# Mutating a nanobody against an XRE family regulator

The target is a bacterial XRE family transcriptional regulator: MTKKELIGARIKSLRNSKNITQEQLSERTGINPKYLSSIERGKENPTLNTLIRLSETLDVDLWEVFEFVQEESPVMRKNLLISLINEANDEQLKLAVKIFRAIMH

The starting nanobody, numbered sequentially rather than by an antibody scheme: QVQLVESGGGLVRPGGSLRLSCAASGSTFGLSPMGWYRQAPGKQRELVARILSDGVTNYADSVKGRFTISRDNAKNAVYLQMNSLKPEDTAVYYCNARNVLLRGGNYWGQGTQVTVSS

In silico complex, binder last:
Amino acid sequence: MTKKELIGARIKSLRNSKNITQEQLSERTGINPKYLSSIERGKENPTLNTLIRLSETLDVDLWEVFEFVQEESPVMRKNLLISLINEANDEQLKLAVKIFRAIMH
Amino acid sequence: QVQLVESGGGLVRPGGSLRLSCAASGSTFGLSPMGWYRQAPGKQRELVARILSDGVTNYADSVKGRFTISRDNAKNAVYLQMNSLKPEDTAVYYCNARNVLLRGGNYWGQGTQVTVSS
């Protein structure tokens, strides 16, 4: 998957987790419905302002839009996790260890 | 760090009007959206109205046509004009503001009581 496809899929996932249809999101953001559909399918290069508006409307932090749940390869998933670990504070690391232990059992 | 201070709540008769105000202070750079949620006794907090920094609004269906949200970006203030009030509008009203550029940039006021009663 391309980076645009990963971002689009993440936006779709966030929208679905909030039980918001594409039509509702289009209306609430003012983004053209066909353009929003193209963004979610990874066919567009949305501006920073568009991503900010989506974050505001979906009631999520902007960084969550970039928190991909599907990566193209195991190497990319590993590198993402290493990056998150390097940025985490002590409390986040404690939680991350508990989660990984639970997953690995 | 952002502090939100609400004002304008009170007791009003059905059909009356109230205007809620909320002013943000502290690190107020980049607040969008700003808005109002309400919580009636025994119910979950629900969105009433939100307004983005560019003026785009979103309203709950139950208040469309009766409530109008507005904001003053220079003052970092948001207002809710509440007309044709009904007993069903009785709730604690909370001001909310977000900075989506920050992790955890989601701020709430202490709430102001609105009571619509004969």
């Amino acid at each position: 998957m391309t980076k645009k496809e990963l971002i689009g899929a993440r936006i779709k996932s966030l929208r679905n987790s909030k039980n918001i249809t594409q039509e509702q999101l289009s209306e609430r953001t003012g983004i053209n419905p066909k353009y929003l559909s193209s963004i979610e399918r990874g066919k567009e290069n949305p501006t920073l302002n568009t991503l900010i508006r989506l974050s505001e409307t979906l009631d999520v932090d902007l960084w969550e839009v970039f928190e991909f749940v599907q990566e193209e390869s195991p190497v990319m998933r590993k590198n993402l996790l290493i990056s998150l670990i390097n940025e985490a504070n002590d409390e986040q690391l404690k939680l991350a260890v508990k989660i990984f232990r639970a997953i690995m059992h | 760090q952002v502090q939100l201070v609400e004002s304008g709540g009170g007791l009003v008769r059905p059909g009356g009007s109230l205007r809620l105000s909320c002013a943000a202070s502290g690190s107020t750079f980049g607040l969008s959206p700003m808005g109002w949620y309400r919580q009636a006794p025994g119910k979950q907090r629900e969105l009433v109205a939100r307004i983005l920094s560019d003026g785009v609004t979103n309203y709950a269906d139950s208040v469309k046509g009766r409530f109008t949200i507005s904001r003053d970006n220079a003052k970092n203030a948001v207002y809710l004009q509440m007309n044709s009030l009904k007993p069903e509008d009785t709730a604690v009203y909370y001001c909310n503001a977000r900075n989506v550029l920050l992790r955890g940039g989601n701020y709430w006021g202490q709430g102001t009581q609105v009571t619509v009663s004969s």

Every structure and every change in binding described here is a computed prediction, not a measurement.

## Candidate 1: p.Asn58His/p.Leu101Asn/p.Arg103Trp

This candidate ranks far lower than the starting design, which remains the current lead. In the lead, the nanobody's Asn58 (CDR2) rests against target Arg28, while Leu101 and Arg103 (CDR3) meet target Ile52 and Trp63. The mutant cannot be placed reliably on the target. Putting polar asparagine beside hydrophobic Ile52 may be costly, but any of the mutations could be responsible.

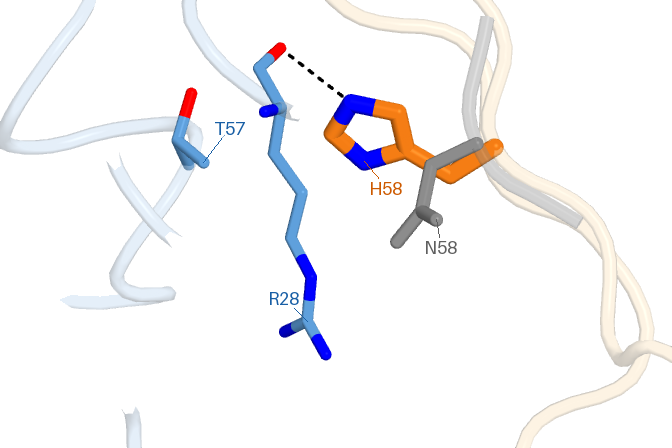
The p.Asn58His mutation near target Arg28 and Thr57, with the old side chain gray, the new one orange and target residues blue. Each close-up shows one of several predicted models, with close polar atoms joined by dashes; only those that persist from model to model count as bonds in the text.

## Candidate 2: p.Ser32Asn/p.Arg103Tyr

The calculation strongly disfavors this pair. In the lead, CDR1's Ser32 hydrogen-bonds to target Glu56 and Arg103 lies against target Trp63. Asparagine can also donate hydrogen bonds, and tyrosine could in principle stack with tryptophan, yet no dependable complex emerges.

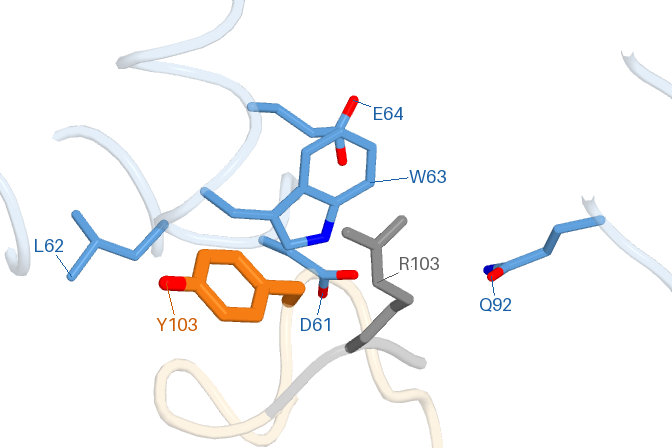
The p.Arg103Tyr variant laid onto the lead's pose, with target Asp61, Leu62, Trp63 and Glu64.

## Candidate 3: p.Arg50His/p.Arg103Tyr

Binding is predicted to diminish sharply. The lead's Arg50, in CDR2, hydrogen-bonds to the backbone of target Glu56 and Thr57, which the shorter histidine may struggle to reach. The mutant's position is uncertain, however, and Tyr103, again facing the Trp63 site, could share the blame.

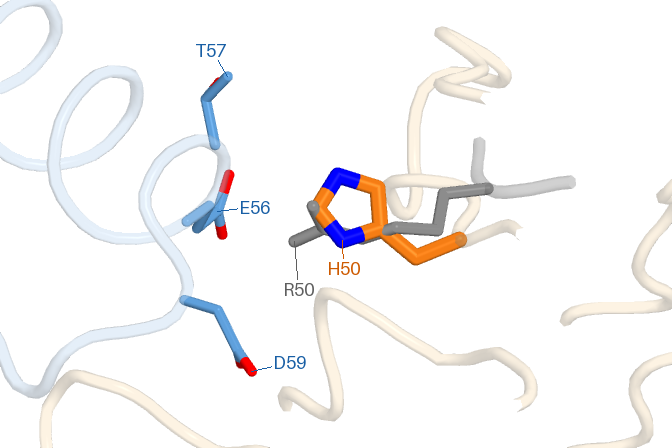
The p.Arg50His mutation with target Glu56, Thr57 and Asp59.

## Candidate 4: p.Leu52Lys/p.Asn58Glu/p.Val100Leu

These mutations rank far lower and yield no trustworthy binding geometry. In the lead's CDR2, Leu52 lies along target Arg53 and Asn58 along target Arg28. Lysine might repel the former, even if glutamate could attract the latter. CDR3's Val100 sits against target Ser55 and Glu56, with a backbone-to-backbone hydrogen bond to Leu62, and a larger side chain may fit less well there.

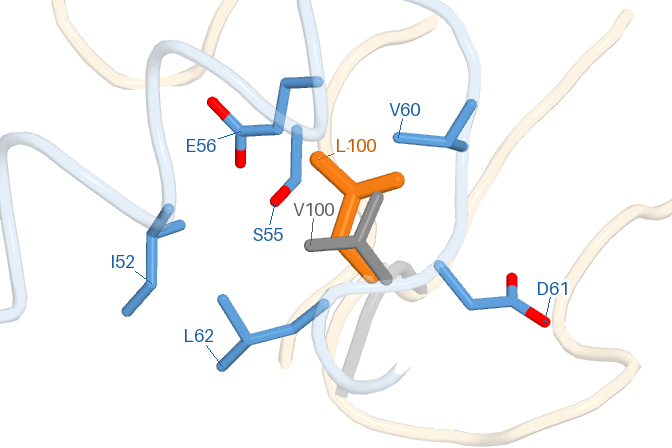
The p.Val100Leu variant overlaid on the lead's pose, with target Ser55, Glu56, Asp61 and Leu62.

## Candidate 5: p.Ser32Arg/p.Pro33Val/p.Gly104Ser

The ranking is essentially unchanged, so the starting design stays in front. In CDR1, Arg32 finds no lasting partner in place of serine's hydrogen bond to target Glu56, while Val33 leans on Glu56 as proline did. In CDR3, Gly104's backbone bond to target Asp61 gives way to a glancing contact from serine.

Elsewhere, the nanobody's Arg50 loses its bond to the Glu56 backbone, but its Leu52 now touches Glu56 and its Ser53 hydrogen-bonds to it. The gains and losses appear to cancel.

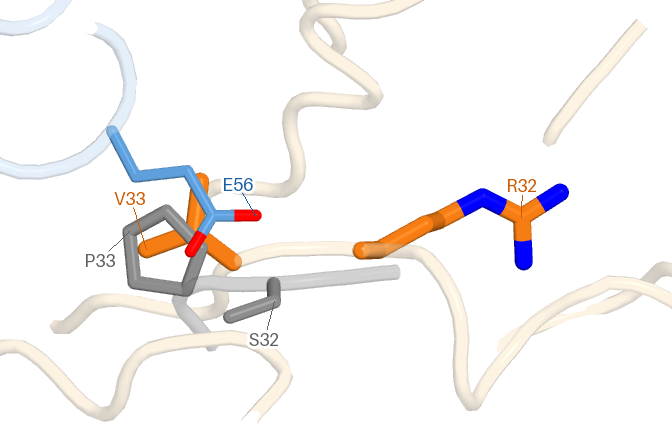
The p.Ser32Arg and p.Pro33Val mutations with target Glu56.

## Candidate 6: p.Asp54Gln/p.Arg98Gln

The modelled interface deteriorates severely, leaving no credible pose. Both mutations remove a charge. In the lead, CDR2's Asp54 forms a salt bridge with target Arg53. CDR3's Arg98 forms salt bridges with target Asp59 and Asp61, hydrogen-bonds to the Asp59 backbone and lies against Val60. Neutral glutamine cannot reproduce that network, making position 98 a plausible, though unproven, cause.

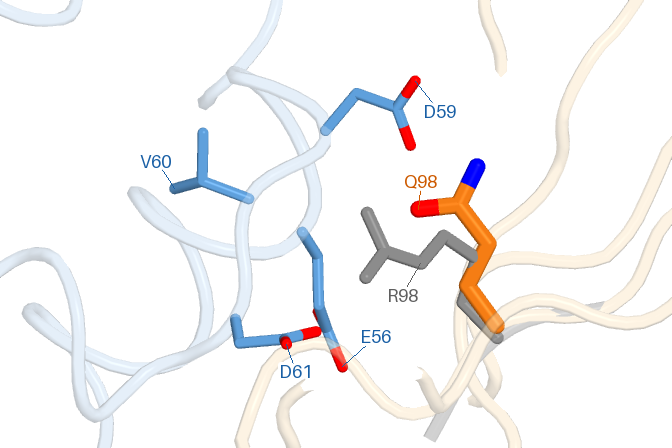
The p.Arg98Gln variant superimposed on the lead's pose, with target Asp59, Val60 and Asp61.

## Candidate 7: p.Val100Tyr/p.Leu101Asp

This CDR3 pair is heavily disfavored, and its placement is unresolved. Tyrosine brings a bulky ring to where Val100 nestles against target Ser55 and Glu56. Aspartate puts a charge where Leu101 meets hydrophobic target Ile52. Either mismatch could be enough.

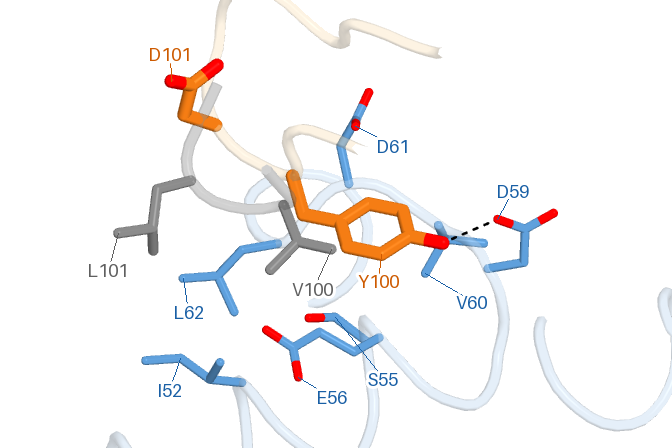
The p.Val100Tyr and p.Leu101Asp mutations with target Ile52, Ser55, Glu56 and Leu62.

## Candidate 8: p.Arg98His/p.Gly105His

The candidate falls far below the current lead, with no convincing complex. Histidine is shorter than Arg98 and mostly uncharged, so it is probably a poor partner for target Asp59 and Asp61. Gly105, also in CDR3, only grazes Asp61, but a ring there could still disturb the loop.

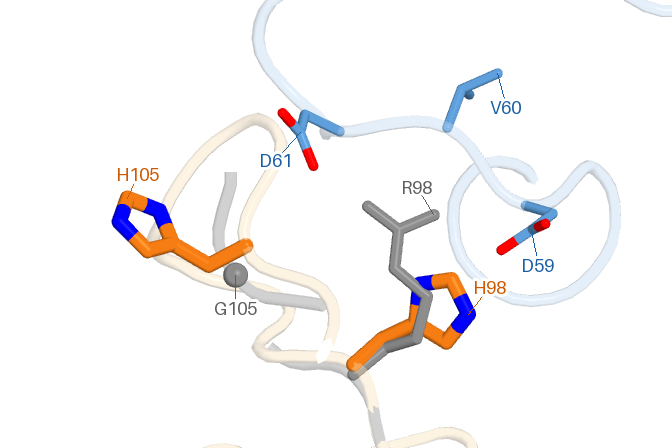
The p.Arg98His/p.Gly105His variant laid onto the lead's pose, with target Asp59, Val60 and Asp61.

## Candidate 9: p.Ser32Arg/p.Leu102Phe

A steep loss of binding is predicted, and the nanobody has no well-defined position. Arg32 removes serine's bond to target Glu56, a change tolerated in candidate 5, though alongside different mutations. That casts some suspicion on Phe102. Since CDR3's Leu102 merely brushes target Asp61, the contacts do not explain the drop.

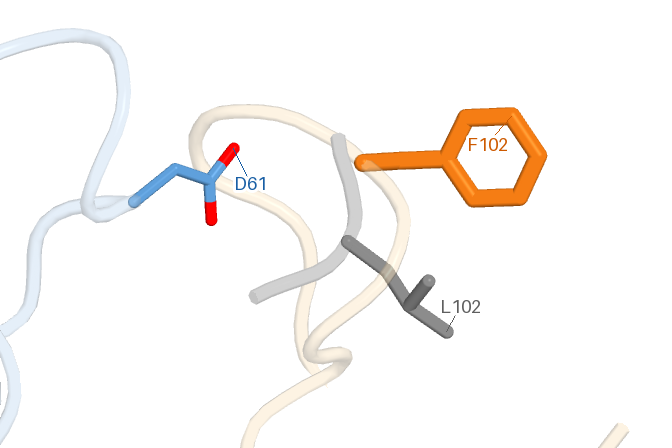
The p.Leu102Phe variant overlaid on the lead's pose, with target Asp61.

## Candidate 10: p.Arg98Lys/p.Arg103Leu

Here the ranking drops a long way, without a reliable model of the complex. Lysine keeps the positive charge facing target Asp59 and Asp61, but lacks arginine's broad, flat hydrogen-bonding group. Charge alone may be insufficient at position 98, although replacing Arg103 beside target Trp63 could also be the problem.

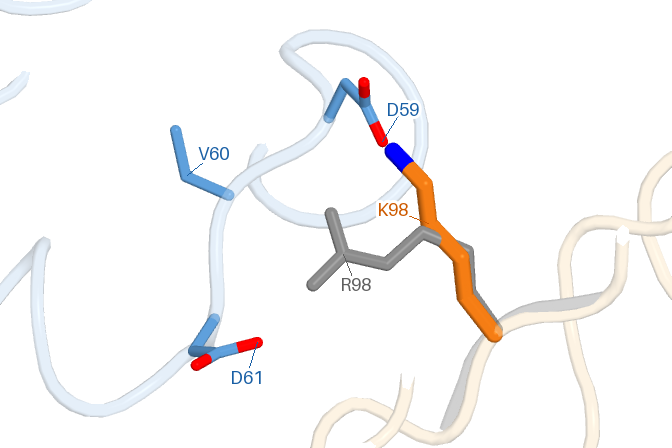
The p.Arg98Lys variant superimposed on the lead's pose, with target Asp59, Val60 and Asp61.

## Candidate 11: p.Arg98Lys/p.Leu102Phe/p.Gly104Asp

The calculation strongly disfavors this trio and settles on no clear pose. Lys98 and Phe102 both return to the nanobody's CDR3, near target Asp61. Asp104 adds a negative charge where glycine's backbone hydrogen-bonds to that same aspartate, so repulsion may compound their effects.

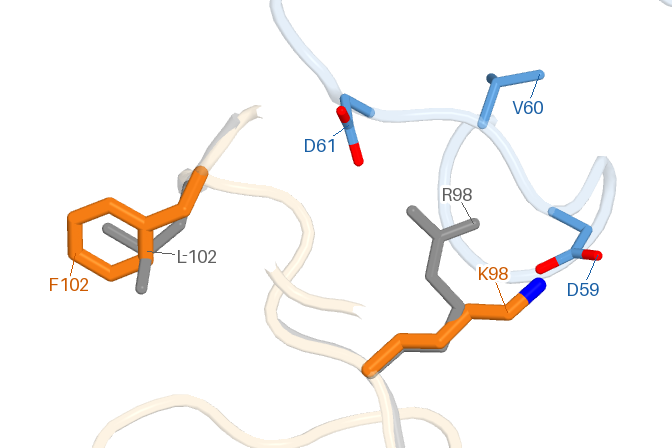
The p.Arg98Lys and p.Leu102Phe mutations laid onto the lead's pose, with target Asp59, Val60 and Asp61.

## Candidate 12: p.Pro33Arg/p.Val56Ile/p.Arg103Pro

This candidate ranks far higher and becomes the current lead, carrying all three mutations forward. In CDR1, Arg33 keeps proline's contact with target Glu56, adds a hydrogen bond to its backbone and forms a salt bridge with target Asp59. In CDR2, Val56 only skimmed target Arg28 and Arg53, whereas the longer Ile56 settles against Arg53. In CDR3, Pro103 meets target Trp63 as arginine did, and may also stiffen the loop.

The nanobody's Ser32 loses its bond to target Glu56, but its Ser53 gains backbone and side-chain bonds to that residue, and its Asn58 bonds to the target's Arg28 backbone. Each mutation has a plausible benefit, and none can be credited alone.

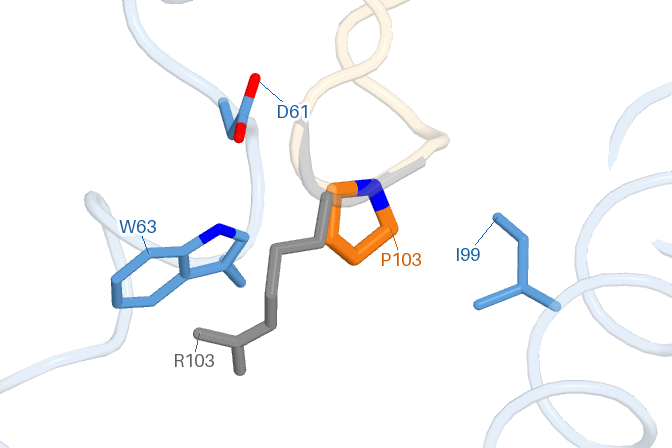
The p.Arg103Pro mutation with the old binder laid onto the new pose, showing target Asp61 and Trp63.

## Candidate 13: p.Leu52Arg/p.Val100Met/p.Pro103Lys

Against the new lead, predicted binding diminishes greatly and the pose becomes uncertain. The nanobody's Leu52 lay against target Arg53 and Glu56, and arginine there may be repelled by Arg53. Methionine lengthens the side chain at position 100, where valine fitted against target Ser55, Glu56 and Asp61. Flexible lysine replaces the rigid proline at target Trp63.

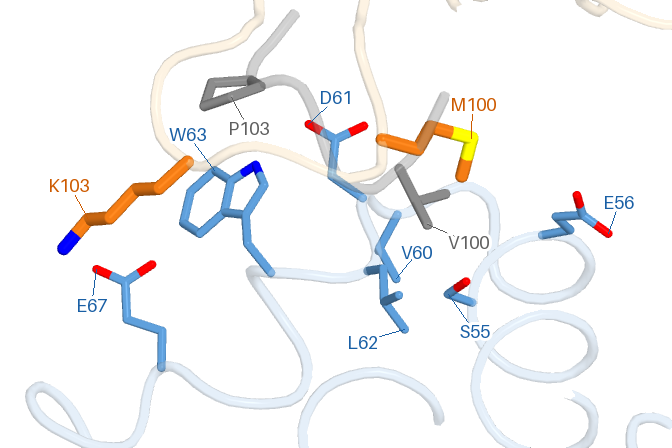
The p.Val100Met and p.Pro103Lys mutations with target Ser55, Glu56, Asp61 and Trp63.

## Candidate 14: p.Leu31Ile/p.Val100Leu/p.Pro103Arg

The modelled interface deteriorates substantially, though the contacts can still be read. CDR1's Ile31 loses leucine's faint touch on target Glu56. Leu100 keeps the contacts with target Ser55 and Glu56 and the backbone bond to Leu62, but no longer sits against Asp61. The restored Arg103 still meets target Trp63.

Although the backbone of the nanobody's Arg33 gains a bond to Glu56, Arg98 loses contact with target Val60, and Leu101 with target Ile52. The mutations together may leave CDR3 less snugly seated.

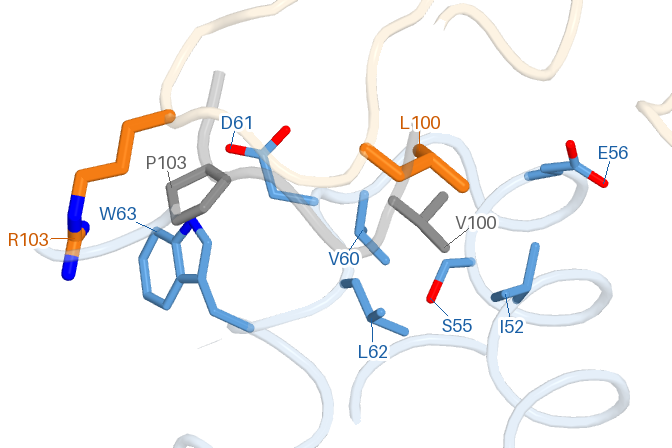
The p.Val100Leu and p.Pro103Arg mutations with target Ile52, Ser55, Glu56, Val60 and Trp63.

## Candidate 15: p.Asp54Gln/p.Gly105Ala

This pair is predicted to boost binding, and both mutations pass into a new lead. The nanobody's Asp54 formed a salt bridge with target Arg53. The longer, neutral Gln54 hydrogen-bonds to Arg53 and to the backbone of target Asn49, and lies against both.

Neither glycine nor alanine at 105 holds a stable contact, so Gln54 is the likelier contributor, though alanine could influence loop shape. The result also points toward the loss of Arg98 as the trouble in candidate 6, albeit in a different background.

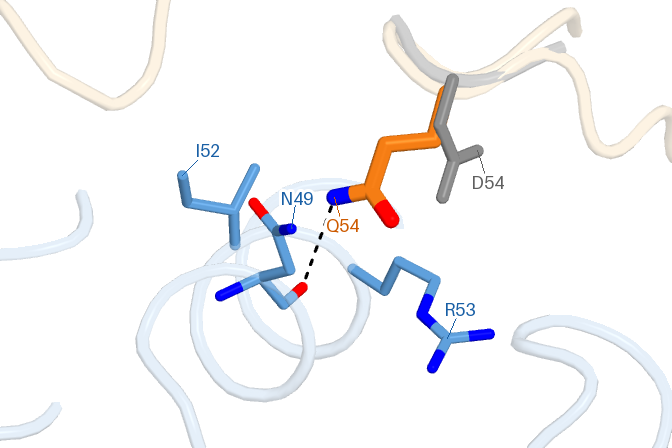
The p.Asp54Gln mutation with target Asn49, Ile52 and Arg53.

## Candidate 16: p.Ser53Gly/p.Ile56Leu/p.Asn58Met

These CDR2 mutations rank far lower, and the nanobody cannot be positioned with confidence. Glycine removes the Ser53 hydroxyl that bonds to target Glu56. Leucine reshapes the side chain resting on target Arg53, and methionine lacks the amide with which Asn58 can bond to the target's Arg28 backbone. Losing those polar groups is a reasonable explanation.

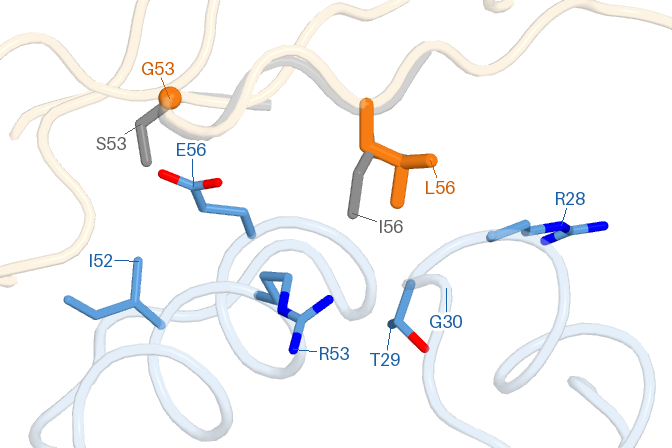
The p.Ser53Gly and p.Ile56Leu mutations overlaid on the lead's pose, with target Arg28, Arg53 and Glu56.

## Candidate 17: p.Leu52Ile/p.Gln54Arg/p.Asn58Trp

The calculation puts this candidate far behind the lead and offers no dependable pose. Arg54 would bring a positive charge to where glutamine bonds with target Asn49 and Arg53. Ile52 changes the branching of the nanobody side chain against target Arg53 and Glu56, and Trp58 replaces a small amide at target Arg28. Repulsion and crowding are both possible.

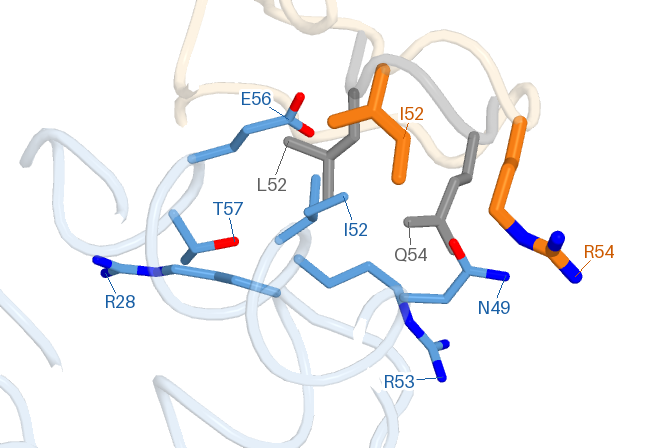
The p.Leu52Ile and p.Gln54Arg mutations laid onto the lead's pose, with target Asn49, Arg53 and Glu56.

## What the predictions favor

Candidate 15 is the best design overall. It ranks far above the start, has a confidently modelled interface, and carries p.Pro33Arg/p.Asp54Gln/p.Val56Ile/p.Arg103Pro/p.Gly105Ala.

Its sequence is: QVQLVESGGGLVRPGGSLRLSCAASGSTFGLSRMGWYRQAPGKQRELVARILSQGITNYADSVKGRFTISRDNAKNAVYLQMNSLKPEDTAVYYCNARNVLLPGANYWGQGTQVTVSS

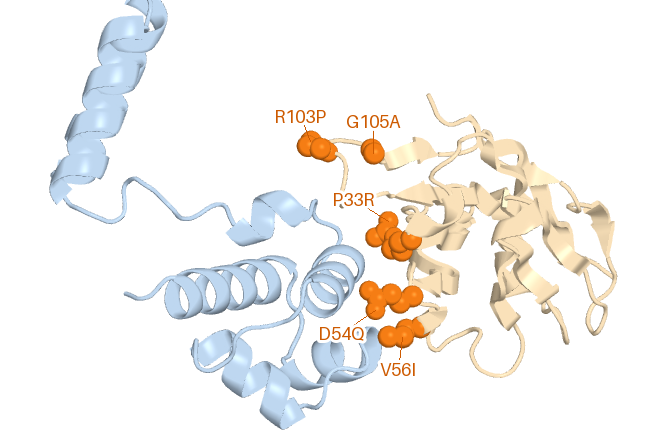
The final complex, with the target pale blue, the nanobody pale orange and side chains that differ from the start as orange spheres.

At the target's acidic loop, the predictions favor arginines: nanobody Arg98 for Asp59 and Asp61, and Arg33 for Asp59 and nearby Glu56. Along the adjoining helix, they favor nonpolar Leu52 and Ile56 against target Arg53, with neutral hydrogen-bonding residues around them: Ser53 for target Glu56, Gln54 for Asn49 and Arg53, and Asn58 for Arg28 on another helix. The nanobody's Arg50 secures the backbone of target Thr57.

In CDR3, the preferred arrangement is a compact Val100 with its backbone bonded to target Leu62, hydrophobic Leu101 at Ile52, Pro103 at Trp63, and Gly104 offering its backbone to Asp61.

The calculations argue against replacing Arg98, even with lysine, enlarging Val100, making position 101 polar, placing aromatic rings at 102 or 103, or adding positive charge at 52 or 54 beside target Arg53. Because every mutation was tested in combination, these are patterns rather than isolated effects.